Walk-through of a nanobody design against the cell division protein BolA

The target is BolA from Gammaproteobacteria, a small protein linked to the control of bacterial cell shape; the sequence shown may be one domain of it. The binder is a nanobody, a single antibody domain that usually contacts its target through three loops, CDR1, CDR2 and CDR3. Nothing here was measured: the structures and the effects on binding are all computational predictions. Residues are numbered sequentially along each chain shown, not by an antibody scheme.

Target sequence: MESDKIKEMLASALGDCDIEVDITGNKLVLRLVSDIFEGLSQVKRQKKVYAILNDMVTSGEVHAVTMYTSTPREIGR

Starting design: QVQLQESGGGLVQPGGSLRLSCAASGSIFSILVVGWYRQVPGKERELVATIFPGGITFFADSARGRFTISRGNAKNTVYLQMNNLKPEDTAVYYCWSEGLRDNAPETWGQGTQVTVSS

Predicted starting complex, target first:
């Protein structure tokens, strides 16, 4: 499990997105910041990201994923 | 339609911990998005955390690093572990669920009060 590959997969699917990846053992923590989330409810944002990442969890490479999603405005950018 | 029942609320001092439980009847959580919202009187409900099929979790910024959400697939139960509680965490906490599809129907529990006060 490599952070660069995870970033590339998310960037390919989400487009313009700031992506932070933290790996601790088999646990993945992601922080995503993008204008693509503008106007979306938190659950809709989560469903969008879930669709991209589900294959990684299903393959067994990652046992747990924790994510935070924001727009640049929500975090003061 | 699944029915949800929350438990585990109560009064706790700042810095303390609580674990909320949400038990389902009628359906299995393993195929649903399940999560927790909270509501302060006079404000709208706000999302705290969700868990998706396969164990993927999401958190609001206010819960970052302090809360953990987990699911016992065999028990139809979801837990919210809340640590380092602050007075601003005082609210009614609602368990909530819906299917993965867009516009899937949602289900709400009755709510459990969490009060963080010295």

In its modelled pose, the starting design lay across a helix and a neighboring strand of the target. Most of the contact came from CDR2. Binder T50 hydrogen-bonded to target Q46, and binder F52 packed on target Q46, K47 and Y50. The backbone of binder P53 hydrogen-bonded to target Y50. Binder I56 sat against target Y50, L53, V57 and V65, a largely hydrophobic patch. Binder T57 and F59 paired backbone to backbone with the target strand around V65 and M67, while the T57 side chain also bonded to T66 and to the backbone of V65. Binder F58 packed on target Q46, V49 and M67. CDR3 gathered around target K47, with a salt bridge from binder E98 and backbone hydrogen bonds from G99, L100 and R101. At the edge, binder R64 lay near target R31, a pairing of like charges.

Each round below tested a substitution on the baseline, meaning the best design so far. A substitution was carried forward only if it beat that baseline.

1. Round 1 tested P53W, in CDR2. It was inferior by the score, and P53 stayed. The backbone hydrogen bond from position 53 to target Y50 survived the change, but binder L100, in CDR3, no longer packed on that same tyrosine. Tryptophan is much larger than proline, so it may have crowded the space around Y50 without adding a useful contact of its own.

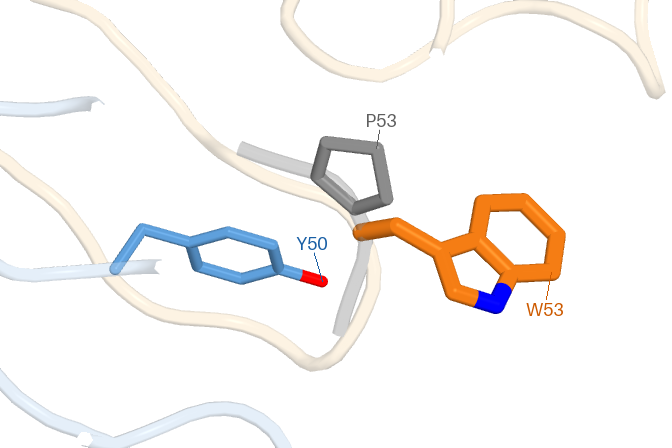
Close-up of P53W, with the old side chain in gray, the new one in orange and target residue Y50 in blue. Each close-up shows one of several predicted models, with close polar atoms joined by dashes; the text goes by what most predictions agree on, which may be fewer bonds.

2. Round 2 tested G99A, in CDR3. It was predicted to be harmless, neither better nor worse than the baseline, so G99 was kept. The backbone of G99 had hydrogen-bonded to target K47; A99 made only slight contact with that lysine. The added methyl group is small, and the lost bond seems to have contributed little to the prediction.

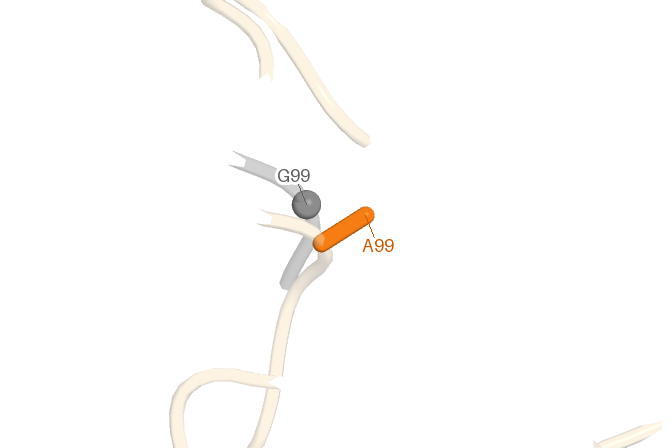
Close-up of G99A, where no target residue lies close enough to be drawn.

3. Round 3 tested F58Y, in CDR2. It performed about as well as the baseline in silico and was not carried forward. F58 had packed on target Q46, V49 and M67, whereas Y58 packed on Q42, Q46 and Y68. Around it, binder F52 gained packing on target M67, but L47 lost its packing on Q42, T50 lost its packing on Q46, and F59 lost its backbone pairing with M67. Tyrosine kept the aromatic ring, but no hydrogen bond was modelled for its added hydroxyl, so the gains and losses may simply have balanced.

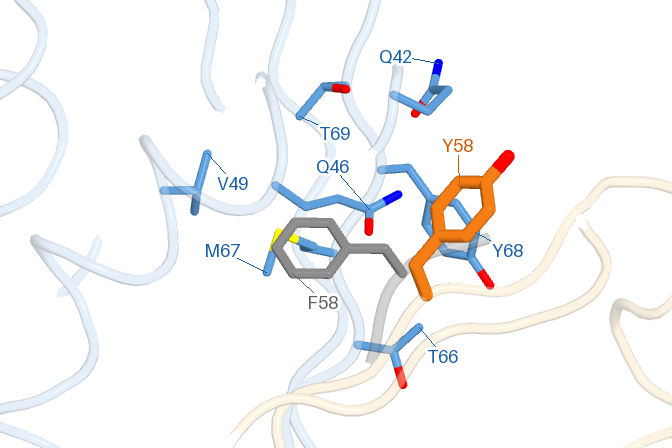
Close-up of F58Y with target residues Q42, Q46, V49, T66, M67, Y68 and T69.

4. Round 4 tested G54Q, in CDR2. It was computed to be neutral, and the baseline kept G54. The glycine had only grazed target V57 and H63. The glutamine reached Y50, V57 and T58 of the target, but just as lightly. A longer polar side chain that finds no firm partner would be expected to change little.

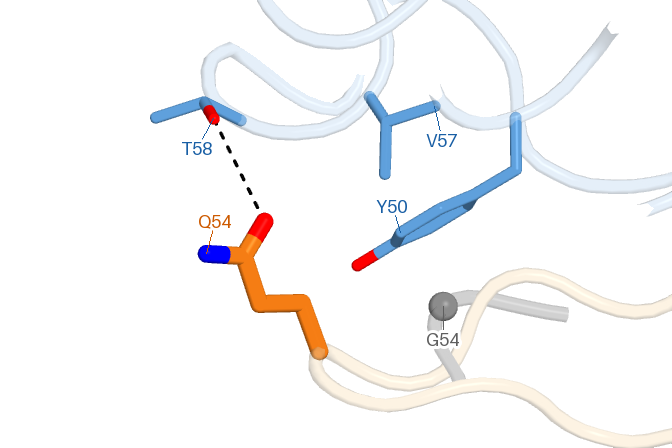
Close-up of G54Q with target residues Y50, V57 and T58.

5. Round 5 tested I56G, in CDR2. It underperformed in silico, so I56 remained. The isoleucine had packed on target Y50, L53, V57 and V65; G56 kept only a light touch on V65. Glycine has no side chain to cover this greasy patch, and the loss of hydrophobic contact probably explains the result.

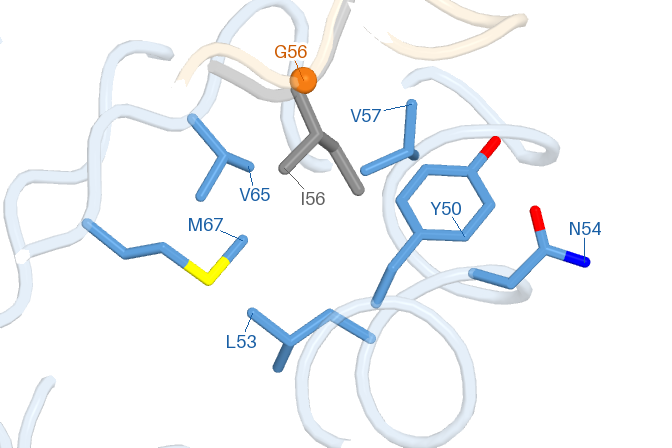
Close-up of I56G with target residues Y50, L53, N54, V57, V65 and M67.

6. Round 6 tested F52L, in CDR2. It was computed to be unfavorable, and F52 was retained. L52 still packed on target Q46 and Y50 but lost K47. The backbone hydrogen bonds from binder P53 to target Y50 and from binder F59 to target M67 also disappeared, although binder F58 gained packing on Q42 and Y68. Leucine is hydrophobic but smaller than phenylalanine and not aromatic, so it may have filled this part of the interface less well.

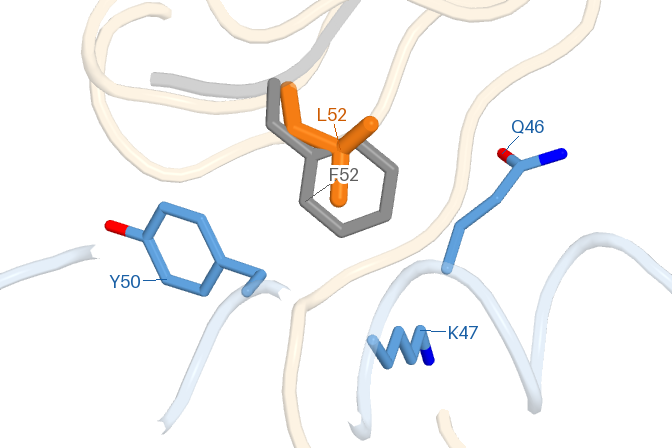
Close-up of F52L with target residues Q46, K47 and Y50.

7. Round 7 tested D102Y, in CDR3. By the score it was level with the baseline, which kept D102. The aspartate had made only slight contact with target K47, while Y102 packed on target K44. Elsewhere, binder T57 gave up its side-chain bonds to T66 and to the backbone of V65, and formed new ones with the backbone of H63. Binder F58 gained packing on V65, and T50 lost its packing on Q46. The new contact on K44 may have been offset by these shifts, but the contacts alone do not settle it.

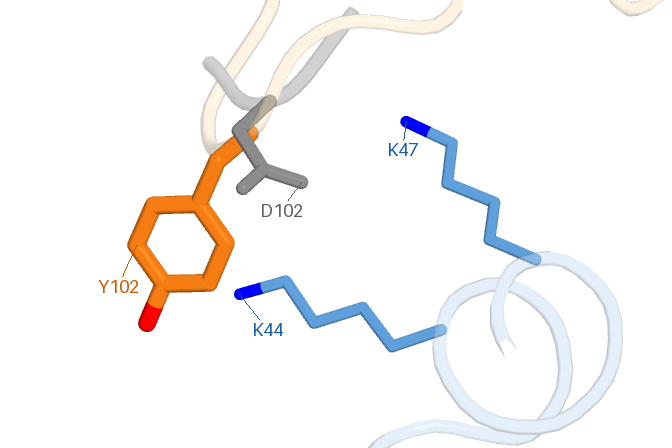
Close-up of D102Y with target residues K44 and K47.

8. Round 8 tested E98G, in CDR3. The change was predicted to be harmless, and E98 stayed in the baseline. The glutamate had formed a salt bridge with target K47, and G98 made no steady contact with the target at all. Losing an attraction between opposite charges might be expected to hurt, so this salt bridge appears to have added little to the predicted binding.

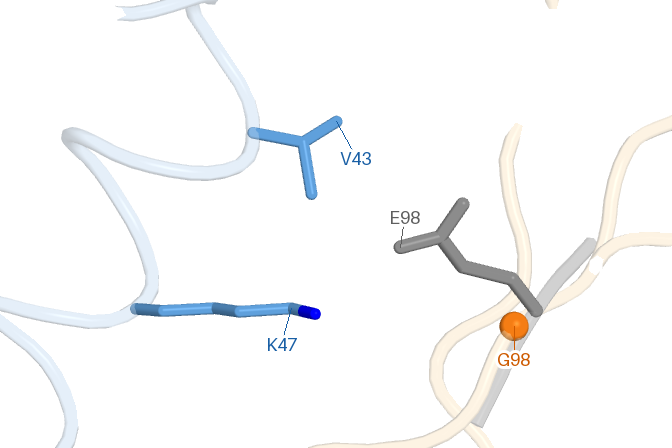
Close-up of E98G with target residues V43 and K47.

9. Round 9 tested V33Y, in CDR1. It was predicted to be harmful, so V33 was kept. The valine had no steady contact with the target, while Y33 packed on target V43 and K47. The contacts therefore do not explain the result. One possibility is that the larger side chain fit poorly among its neighbors.

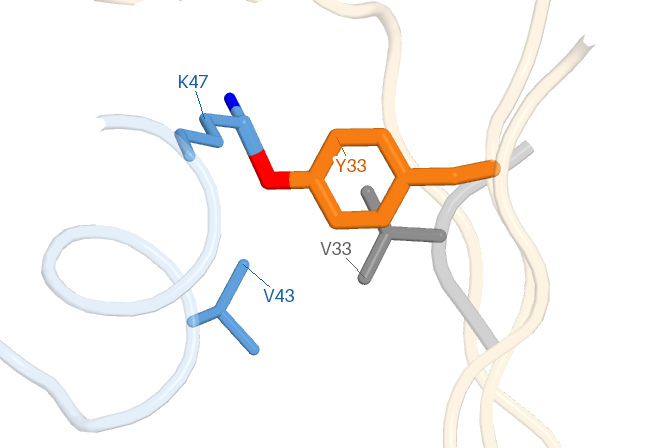
Close-up of V33Y with target residues V43 and K47.

10. Round 10 tested F58W, at the same CDR2 position as round 3. It was superior by the score and became the new baseline. F58 had packed on target Q46, V49 and M67. W58 kept Q46 and M67, gave up V49, added packing on Q42 and Y68, and formed a hydrogen bond to Q42. Binder F52 also gained packing on M67. In exchange, L47 no longer packed on Q42, T50 no longer packed on Q46, and the backbone bond from P53 to Y50 was gone. Tryptophan offers a broad aromatic surface plus a polar group, and that pairing may suit this mixed patch; tyrosine, for which no such hydrogen bond was modelled, had only matched phenylalanine.

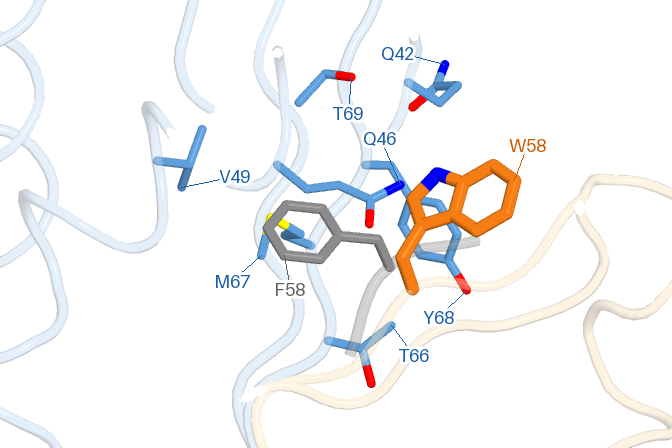
Close-up of F58W with target residues Q42, Q46, V49, T66, M67, Y68 and T69.

11. Round 11 tested F59N, in CDR2, on the baseline that now carried W58. It underperformed in silico, and F59 stayed. The phenylalanine had packed on target T66, while N59 made only slight contact with T66 and Y68. Asparagine is smaller and polar, so it probably could not replace the packing of the aromatic ring.

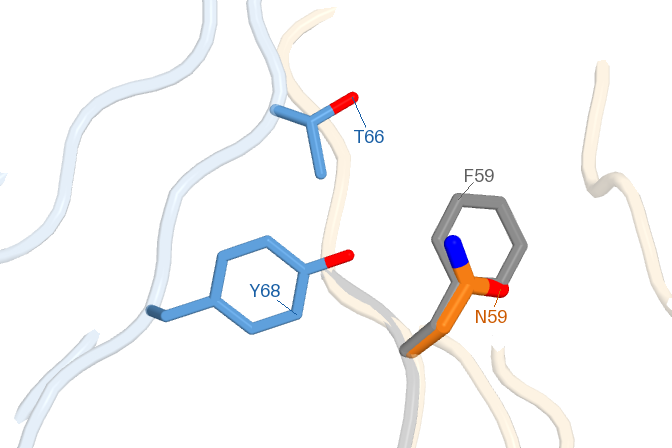
Close-up of F59N with target residues T66 and Y68.

12. Round 12 tested G55D, in CDR2. It was computed to be favorable and was carried forward, giving a baseline with W58 and D55. The contacts do not show why. G55 had lightly touched target V65, and D55 lightly touched A64 and V65, while binder I56 lost its packing on L53 and W58 lost its packing on M67. The new negative charge may suit a target surface that carries positive residues, but no salt bridge was modelled for D55.

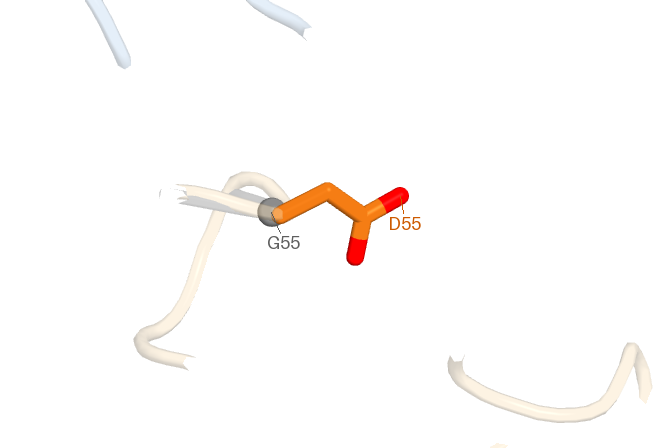
Close-up of G55D, where no target residue lies close enough to be drawn.

13. Round 13 tested T57D, in CDR2. It outperformed the baseline in silico and joined W58 and D55 in the new one. The threonine's backbone pairing with target V65 and M67 was preserved, as was a hydrogen bond to T66. D57 added a salt bridge with target K27 and packing on T66. Binder I56 gained packing on M67, while F59 lost its packing on T66. The simplest reading is that the aspartate's negative charge found a positive partner in K27 without disturbing the strand pairing.

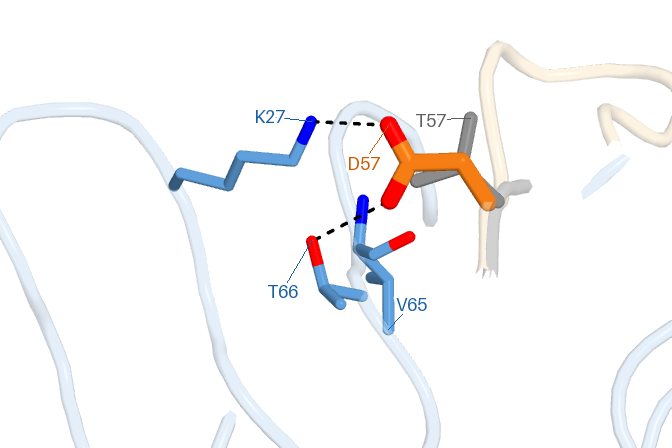
Close-up of T57D with target residues K27, V65 and T66.

14. Round 14 tested G54Y, at the CDR2 position visited in round 4. It was inferior by the score, so G54 remained. In this baseline, G54 paired backbone to backbone with target A64. Y54 lost that pairing and packed on target V57 and T58 instead. The bulky ring may have cost more by displacing the backbone than it gained by packing; in round 4, the starting glycine had no such bond to lose.

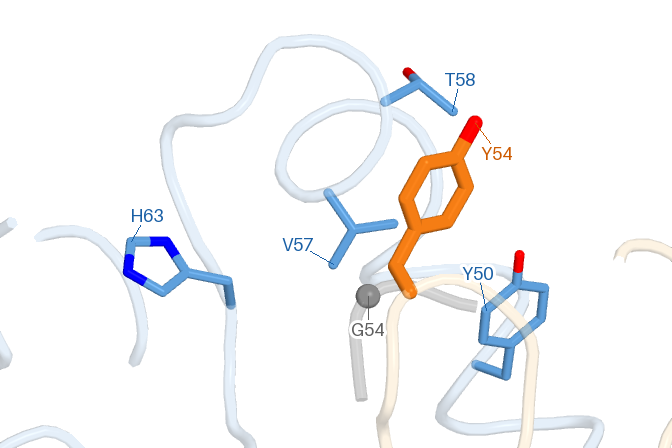
Close-up of G54Y with target residues Y50, V57, T58 and H63.

15. Round 15 tested N103D, in CDR3. It was predicted to make no real difference, and N103 was kept. The asparagine had only brushed target K44, and D103 had no steady contact with the target. The backbone hydrogen bond from binder R101 to target K47 was also lost. The added negative charge found no partner in the model, which fits a neutral result.

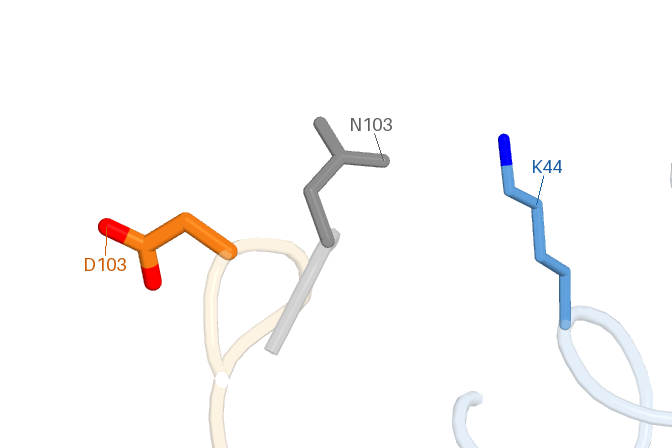
Close-up of N103D with target residue K44.

16. Round 16 tested G99S, at the CDR3 position first changed in round 2. It scored on a par with the baseline, which kept G99. The backbone bonds from G99 and R101 to target K47 both disappeared, while binder L100 gained packing on that lysine. As with alanine, a small side chain here seems to be tolerated even when the local hydrogen bonding changes.

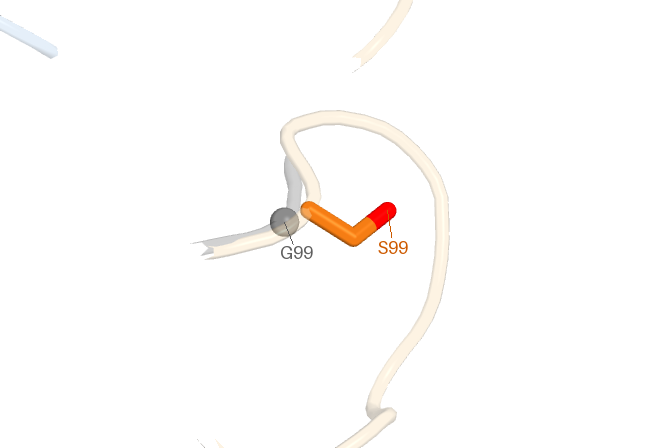
Close-up of G99S, where no target residue lies close enough to be drawn.

17. Round 17 tested T50A, in CDR2. It was computed to be strongly unfavorable, a large drop, and T50 stayed. The threonine had hydrogen-bonded to target Q46 and packed on it; A50 made only slight contact there. Binder W58 gained packing on M67 and F59 on T66, but the salt bridge between binder D57 and target K27 was lost. Alanine has no polar side-chain group to replace the bond to Q46, which may account for much of the drop, though the lost salt bridge could also have contributed.

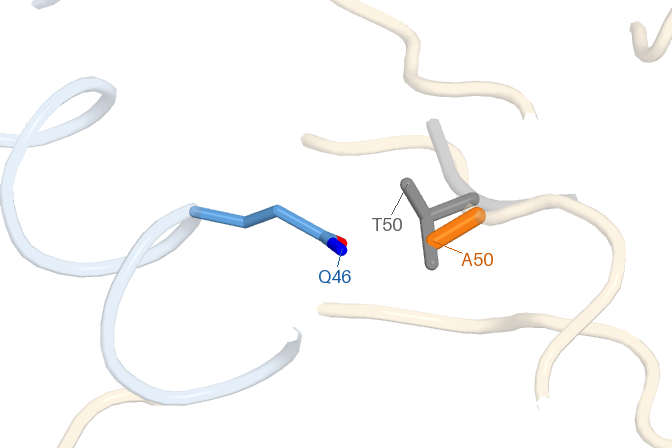
Close-up of T50A with target residue Q46.

The best design overall was the baseline left by round 13, which carries F58W+G55D+T57D. It was computed to be far better than the starting design, and its modelled interface was a confident one.

Final design: QVQLQESGGGLVQPGGSLRLSCAASGSIFSILVVGWYRQVPGKERELVATIFPGDIDWFADSARGRFTISRGNAKNTVYLQMNNLKPEDTAVYYCWSEGLRDNAPETWGQGTQVTVSS

In that model, binder W58 covers target Q42, Q46 and Y68 and hydrogen-bonds to Q42. Binder D57 holds target K27 while its backbone pairs with V65 and M67. The backbones of G54 and D55 pair with A64 and V65, so this stretch of CDR2 runs along the target strand. Binder F52 and I56 fill the hydrophobic middle, and CDR3 still gathers around K47.

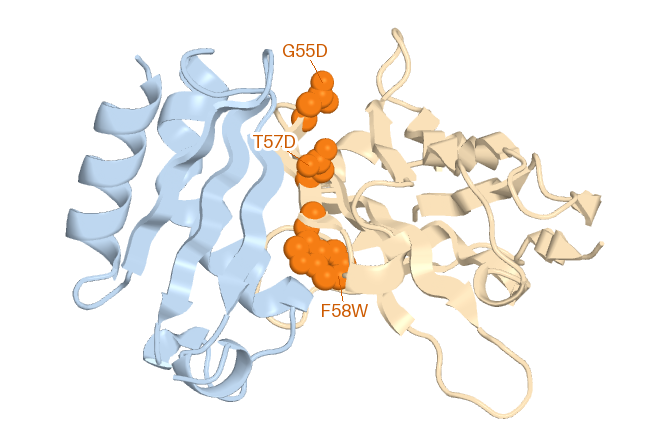
The whole final complex, with the target in pale blue, the binder in pale orange and the side chains that differ from the start as orange spheres.

What this target wants from a binder, as far as these predictions go, is a well-fitted CDR2. At position 58 they favor tryptophan, which can both pack and hydrogen-bond beside Q42 and Q46; phenylalanine and tyrosine were equal to each other and weaker. Position 50 needs a side chain that can hydrogen-bond to Q46, as threonine does, and alanine was a costly replacement. Positions 52 and 59 favor phenylalanine over the smaller side chains tried, and position 56 needs a hydrophobic side chain such as isoleucine to cover Y50, V57 and V65. At position 57, aspartate adds a charge partner for K27 while leaving the strand pairing intact. Aspartate is also favored at 55, for reasons the contacts leave unclear.

The predictions advise against large aromatic side chains at 33, 53 and 54, even where they gain contacts. Position 54 accepted glutamine in the starting design, but glycine is the safer choice once its backbone pairs with A64. CDR3 positions 98, 99, 102 and 103 tolerated the single changes tried, so contacts there, including the salt bridge to K47, look less decisive. Those changes were never combined, however, and the loop as a whole may still matter.